Biochemist: How does a nanobody grip a helix that mixes greasy side chains with charged ones, flanked by a polar loop and strands? That is the problem at this site on a protease inhibitor from Pentapetalae.

The target: MSTECPRKNSWPELTGTNGDYAAVVIERENPTVNAAVILDGSPVTADFRCDRVRVFVDGNRIVVKTPKSG

The starting nanobody: EVQLLESGGGLVQPGGSLRLSCAASGRISSDLSYGWFRQAPGKGREFVATIFAPGDYTWYGDSVKGRFTISRDNSKNTAYLQMNSLRAEDTAVYYCAAVSSSGTASYRDSSYNYWGQGTQVTVSS

Backbone model:
Amino acid sequence: MSTECPRKNSWPELTGTNGDYAAVVIERENPTVNAAVILDGSPVTADFRCDRVRVFVDGNRIVVKTPKSG
Amino acid sequence: EVQLLESGGGLVQPGGSLRLSCAASGRISSDLSYGWFRQAPGKGREFVATIFAPGDYTWYGDSVKGRFTISRDNSKNTAYLQMNSLRAEDTAVYYCAAVSSSGTASYRDSSYNYWGQGTQVTVSS
């Protein structure tokens, strides 16, 4: 049985936006998460957390993947 | 390596307007994000507004949303804070802050690497 994260847990509308702005929006819309901006392709841990949102950006800090809790 | 200088503060009546400027100098990349923070006597530092780089995305503190507008002119390496409908509770020293593309801009003062000396805004009847 998978554990679903409570409250909003996915932000497809933020793809293509500035990554720092996206992180602010995420934390304000769901105050239980911490959003971190990460260069896409960087090594990340394989664990799953409902209180973490990784915001993957390209070299211009533009969001390239839908931010999701995990 | 980056220096910030605020200007435009002063004394203004309630309901009035002021425009603050933050001029950046030194080793500047085109990727600076700017923030404005303020501190009233006896209070902690409060987030006012941020303008992100790249793009023109902005974020405002709840107490100023709808009254203040942050902007920037990259050709002058300058950020601005237009303050309208000023109230006595807006009285504070206003600080400009900045962070380069290697850092993360946000509503937290710990996000910013460079800080100005502050400019006093006084709203008095």

Structural biologist: Numbering runs sequentially along each chain, without an antibody scheme. All structures and binding effects here are model predictions, and experiments might show otherwise.

Biochemist: First, binder Trp59 to Val. This CDR2 tryptophan lies against target Val24, Val25 and Arg28. Is the candidate a weaker or stronger partner?

Structural biologist: Weaker, as predicted. Valine meets target Tyr21 and Val24 but misses Val25 and Arg28, probably being too short to span the helix face.

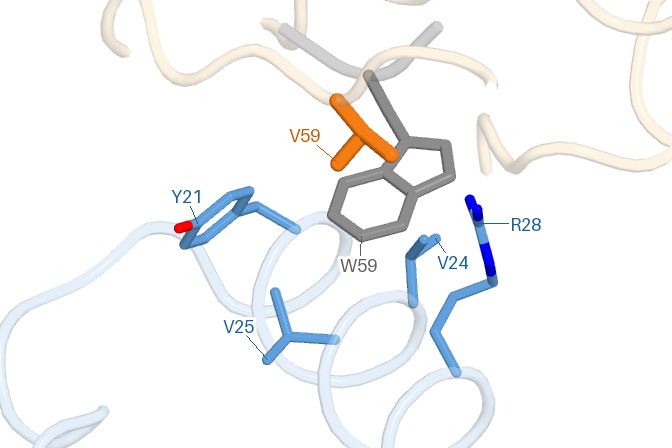
Trp59 to Val by target Tyr21, Val24, Val25 and Arg28, with the old side chain gray, the new orange and the target blue. These views use one predicted model apiece and draw its polar contacts as dashes; the text goes by what most predictions agree on, which may be fewer bonds.

Biochemist: Binder Arg108, in CDR3, forms a salt bridge with target Glu27. Does Arg108 to Tyr diminish binding?

Structural biologist: Yes, severely in the prediction. No reliable docking emerges, perhaps because neutral tyrosine cannot replace the charge pairing.

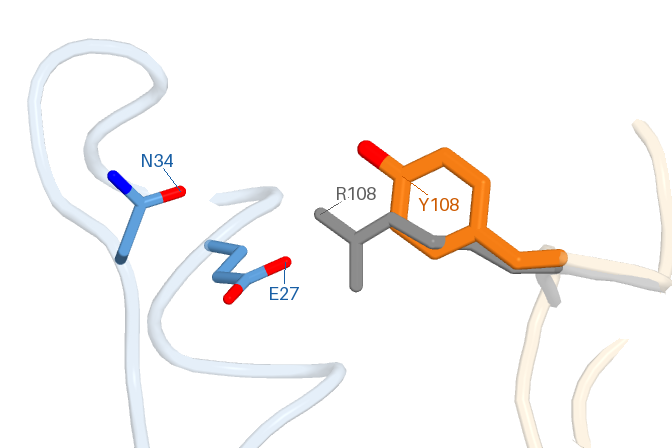
Arg108 to Tyr, overlaid on the earlier pose, by target Glu27 and Asn34.

Biochemist: Which way does binding move with Tyr57 to Ile plus Thr58 to Leu? The binder's tyrosine rests on target Thr17, Asn18 and Tyr21; its threonine only grazes Tyr21.

Structural biologist: Steeply downward, by prediction, with no dependable placement. Losing the ring is my suspect, but the edits are not separated.

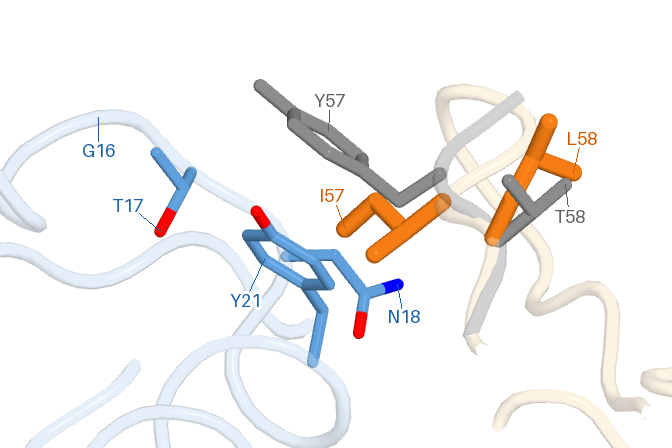
Tyr57 to Ile and Thr58 to Leu, overlaid on the earlier pose, by target Thr17, Asn18 and Tyr21.

Biochemist: Help me understand how Ala53 to Trp affects recognition. This CDR2 alanine hydrogen-bonds to target Asn18 through backbone.

Structural biologist: Predicted recognition improves, and this becomes the working design. The bond stays, the indole settles against target Arg61, and binder Trp59 gains contact with target Tyr21. An aromatic face over arginine plausibly helps.

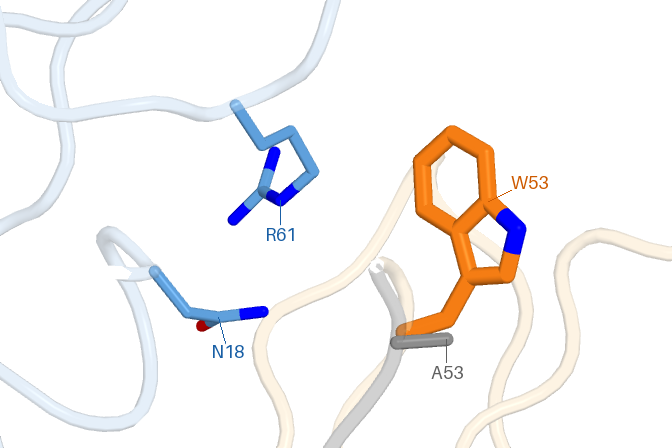
Ala53 to Trp by target Asn18 and Arg61.

Biochemist: Now Tyr57 to Val with Tyr107 to Gly. Binder Tyr57 covers target Thr17, Asn18 and Tyr21, while Tyr107 touches target Val24 and hydrogen-bonds to Glu27. Weaker or stronger?

Structural biologist: Far weaker, the model suggests, and the complex is uncertain. Both rings go, so either loss could be responsible.

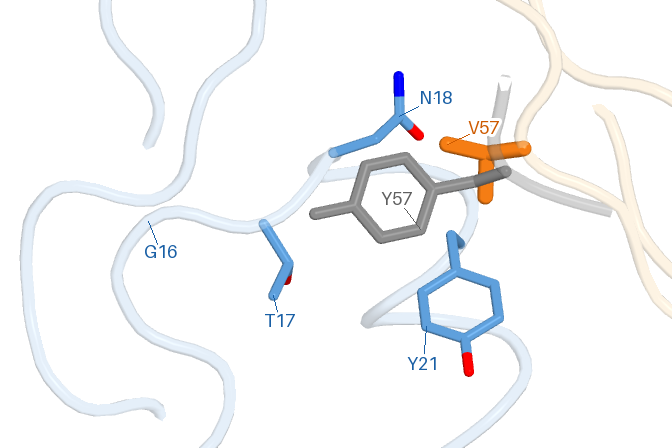
Tyr57 to Val by target Gly16, Thr17, Asn18 and Tyr21.

Biochemist: Is binding diminished by Tyr57 to His with Thr104 to Lys? Besides that same tyrosine, this replaces a CDR3 threonine that touches target Asp20 and hydrogen-bonds to Arg61.

Structural biologist: Yes, predicted binding falls sharply, without a trustworthy arrangement. Lysine might repel target Arg61, or histidine might cover too little surface.

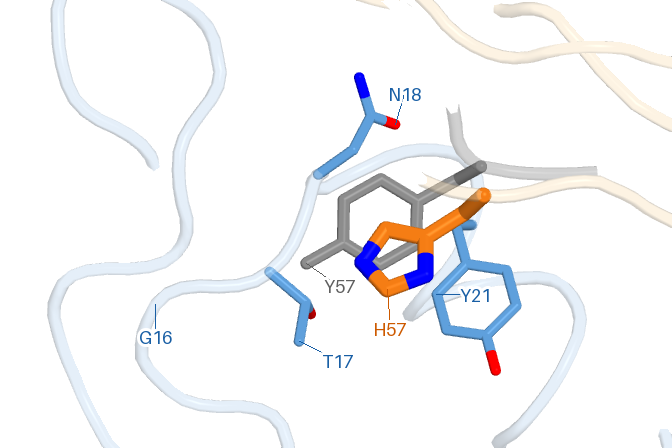
Tyr57 to His by target Gly16, Thr17, Asn18 and Tyr21.

Biochemist: Where does binding go with Trp53 to Ser and Trp59 to Tyr? Binder Trp53 contacts target Asn18 and Arg61; Trp59 spans target Tyr21, Val24, Val25 and Arg28.

Structural biologist: Downward, as computed. Serine keeps the Asn18 bond but leaves Arg61, and tyrosine misses Tyr21. Binder Tyr107 gains contact with target Arg28, but binder Asp62 loses its salt bridge there, and binder Ser101 and Thr104 lose their bonds to Arg61. Smaller side chains may loosen the whole fit.

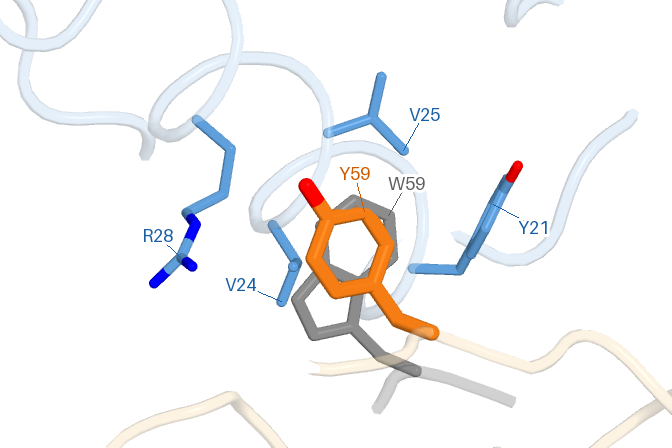
Trp59 to Tyr by target Tyr21, Val24, Val25 and Arg28.

Biochemist: What does Pro54 to Phe do to recognition? The binder's proline makes a backbone hydrogen bond with target Asn18.

Structural biologist: Modelled recognition suffers badly, and no convincing complex forms. Proline may shape the CDR2 turn, or phenylalanine may not fit.

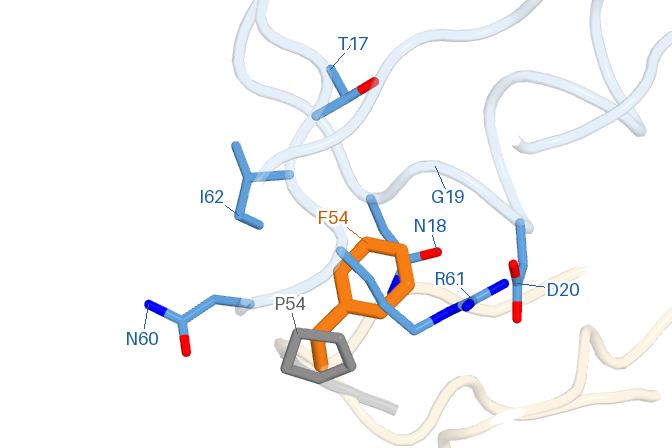
Pro54 to Phe, overlaid on the earlier pose, by target Asn18, Asp20 and Arg61.

Biochemist: Take Trp59 to Tyr with Tyr107 to Thr. Binder Trp59 covers the target helix from Tyr21 to Arg28, and Tyr107 engages its Val24 and Glu27. A weaker or stronger partner?

Structural biologist: The prediction is weaker. Tyr59 retains only target Val24 and Arg28, Thr107 just brushes Val24, and binder Thr104 loses its bond to target Arg61. Thinner helix coverage is the likely cost, though neither edit is isolated.

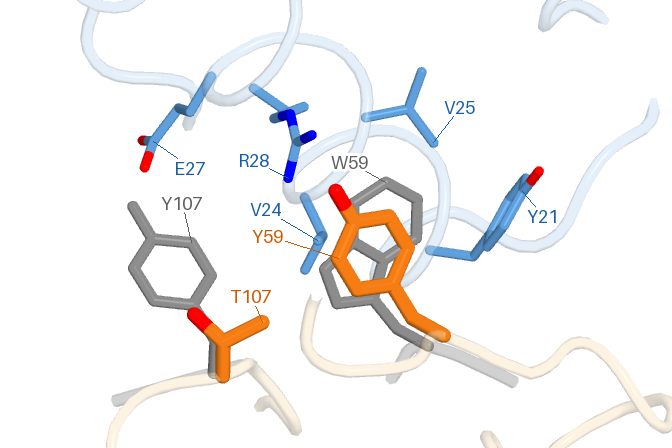
Trp59 to Tyr and Tyr107 to Thr by target Tyr21, Val24, Val25, Glu27 and Arg28.

Biochemist: Does Arg108 to His, at the binder's salt bridge to target Glu27, diminish binding?

Structural biologist: Yes, greatly, according to the model. Histidine finds no lasting contact and the binder shifts. Like tyrosine, it presumably lacks arginine's combination of reach and positive charge.

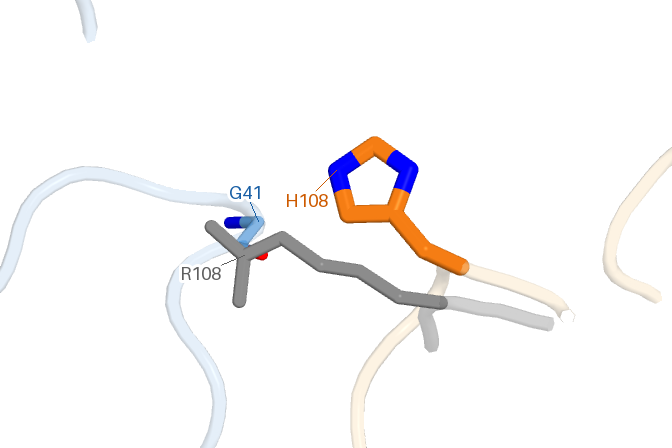
Arg108 to His by target Gly41, with the old binder overlaid on the new pose.

Biochemist: Binder Ser101 has a backbone hydrogen bond with target Arg61. Which direction does Ser101 to Asp take binding?

Structural biologist: Far downward in the prediction, leaving the docking unresolved. An acid near arginine sounds attractive, and the contacts don't explain the drop; aspartate may disturb CDR3.

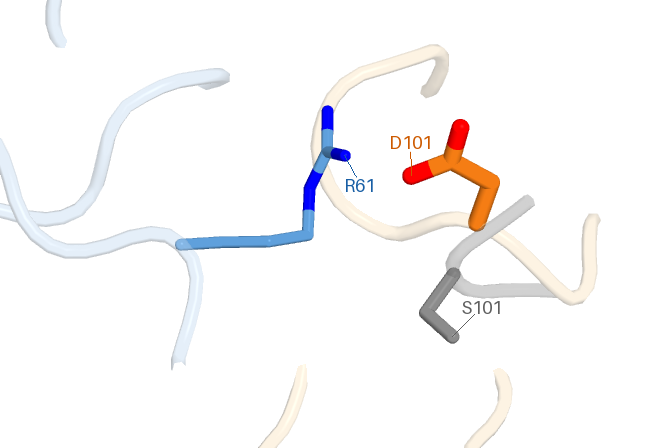
Ser101 to Asp, overlaid on the earlier pose, by target Arg61.

Biochemist: And how does Tyr57 to His alone affect recognition, where the binder's ring meets target Thr17, Asn18 and Tyr21?

Structural biologist: Computed recognition suffers heavily. Histidine keeps Thr17 and Tyr21 but loses Asn18. Together with the isoleucine and valine candidates, this suggests a need for tyrosine's larger ring.

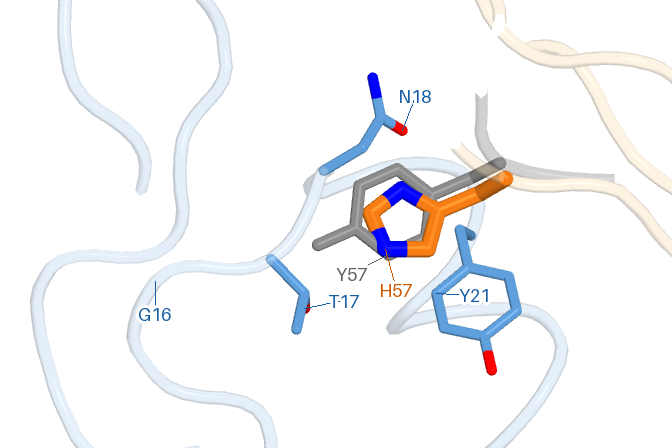
Tyr57 to His by target Gly16, Thr17, Asn18 and Tyr21.

Biochemist: Next, Trp53 to Tyr with Thr104 to Gln. Binder Trp53 contacts target Asn18 and Arg61, and Thr104 contacts target Asp20 and Arg61. Weaker or stronger?

Structural biologist: Stronger, by prediction, so both edits enter the working design. Glutamine hydrogen-bonds to the backbone of target Ala35 and Val37 and nestles against Ala36 and Val37. Tyr53 keeps the Asn18 bond without touching Arg61, while binder Pro54 loses its Asn18 bond. A longer amide reaching the strand could explain the gain, but the credit cannot be divided.

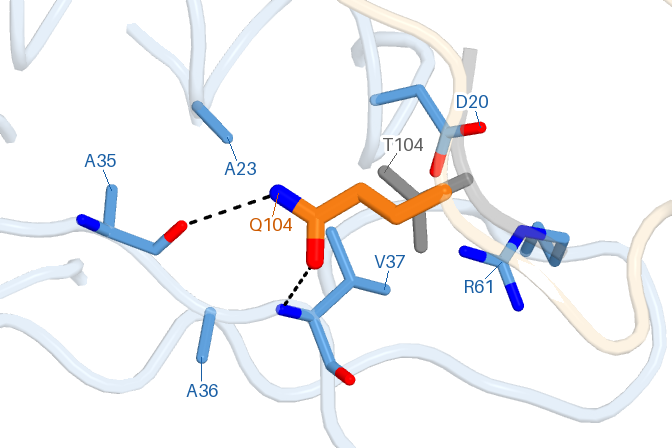
Thr104 to Gln by target Asp20, Ala35, Ala36, Val37 and Arg61.

Biochemist: Is binding diminished by Tyr53 to Arg, where the binder has that backbone bond with target Asn18?

Structural biologist: Yes, the predicted loss is large. Yet the bond survives, binder Pro54 regains its own, and binder Arg108 adds one to target Asn34. Those contacts don't explain it; repulsion from target Arg61 might.

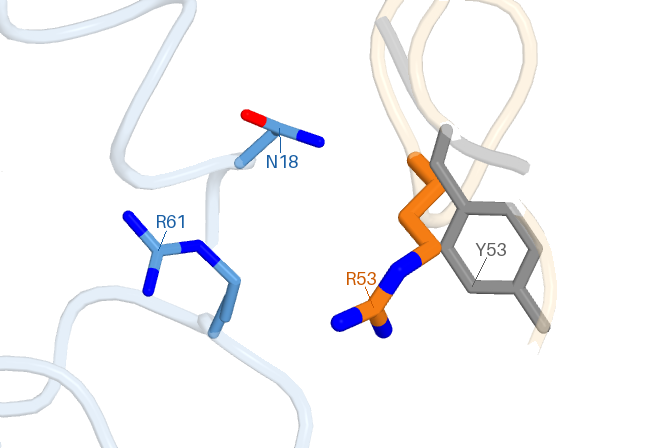
Tyr53 to Arg by target Asn18 and Arg61.

Biochemist: Which way with Tyr53 to Phe and Thr58 to Lys? Binder Tyr53 bonds to target Asn18, and Thr58 skims target Tyr21.

Structural biologist: Sharply downward, as modelled. The binder docks differently, with Phe53 against target Thr45 and Lys58 making no stable contact. The missing hydroxyl or the added charge could be responsible.

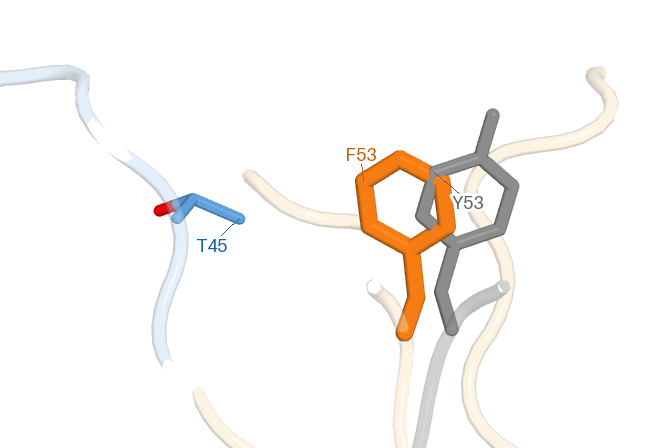
Tyr53 to Phe by target Thr45, with the old binder overlaid on the new pose.

Biochemist: How does recognition respond to Ala105 to Gly? This CDR3 alanine forms a backbone hydrogen bond with target Asp20.

Structural biologist: Predicted recognition suffers greatly. Glycine holds no persistent contact, perhaps because its flexibility unsettles the backbone needed for that bond.

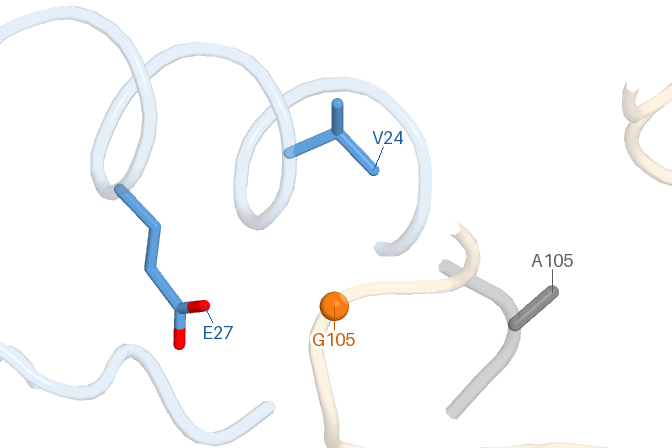
Ala105 to Gly by target Val24 and Glu27, with the old binder overlaid on the new pose.

Biochemist: Which design is best overall?

Structural biologist: The one carrying Ala53 to Tyr and Thr104 to Gln. Its predicted binding is far better than the start's, with a confidently modelled interface.

Its sequence: EVQLLESGGGLVQPGGSLRLSCAASGRISSDLSYGWFRQAPGKGREFVATIFYPGDYTWYGDSVKGRFTISRDNSKNTAYLQMNSLRAEDTAVYYCAAVSSSGQASYRDSSYNYWGQGTQVTVSS

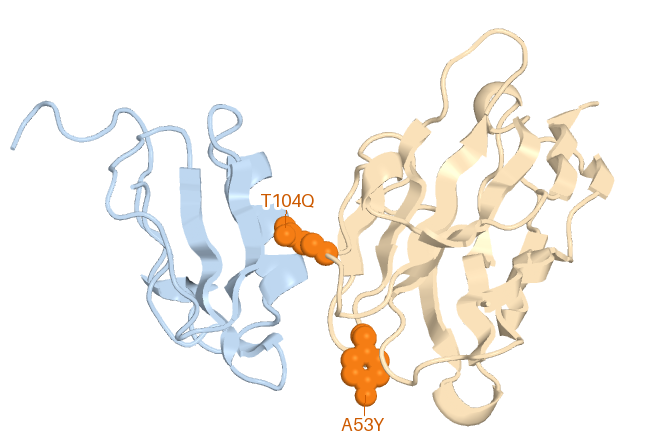
The final complex, with the target pale blue, the binder pale orange and the side chains changed from the start as orange spheres.

Biochemist: So what does this target want from a binder?

Structural biologist: The predictions favor broad aromatics over the target's helix and adjoining loop: binder Phe52, Tyr57, Trp59 and Tyr107, with Phe52 untested by edits. They favor complementary charges, binder Arg108 against target Glu27 and binder Asp62 against target Arg28. Binder position 53 does well with tryptophan, or with tyrosine alongside a Gln104 that reaches the target's strand backbone.

They also favor keeping binder Pro54, Ser101 and Ala105, in loops that make backbone bonds with target Asn18, Arg61 and Asp20. Avoid shrinking the aromatics at 57 and 59, giving up the arginine at 108, putting arginine at 53, or making CDR3 more flexible at 105.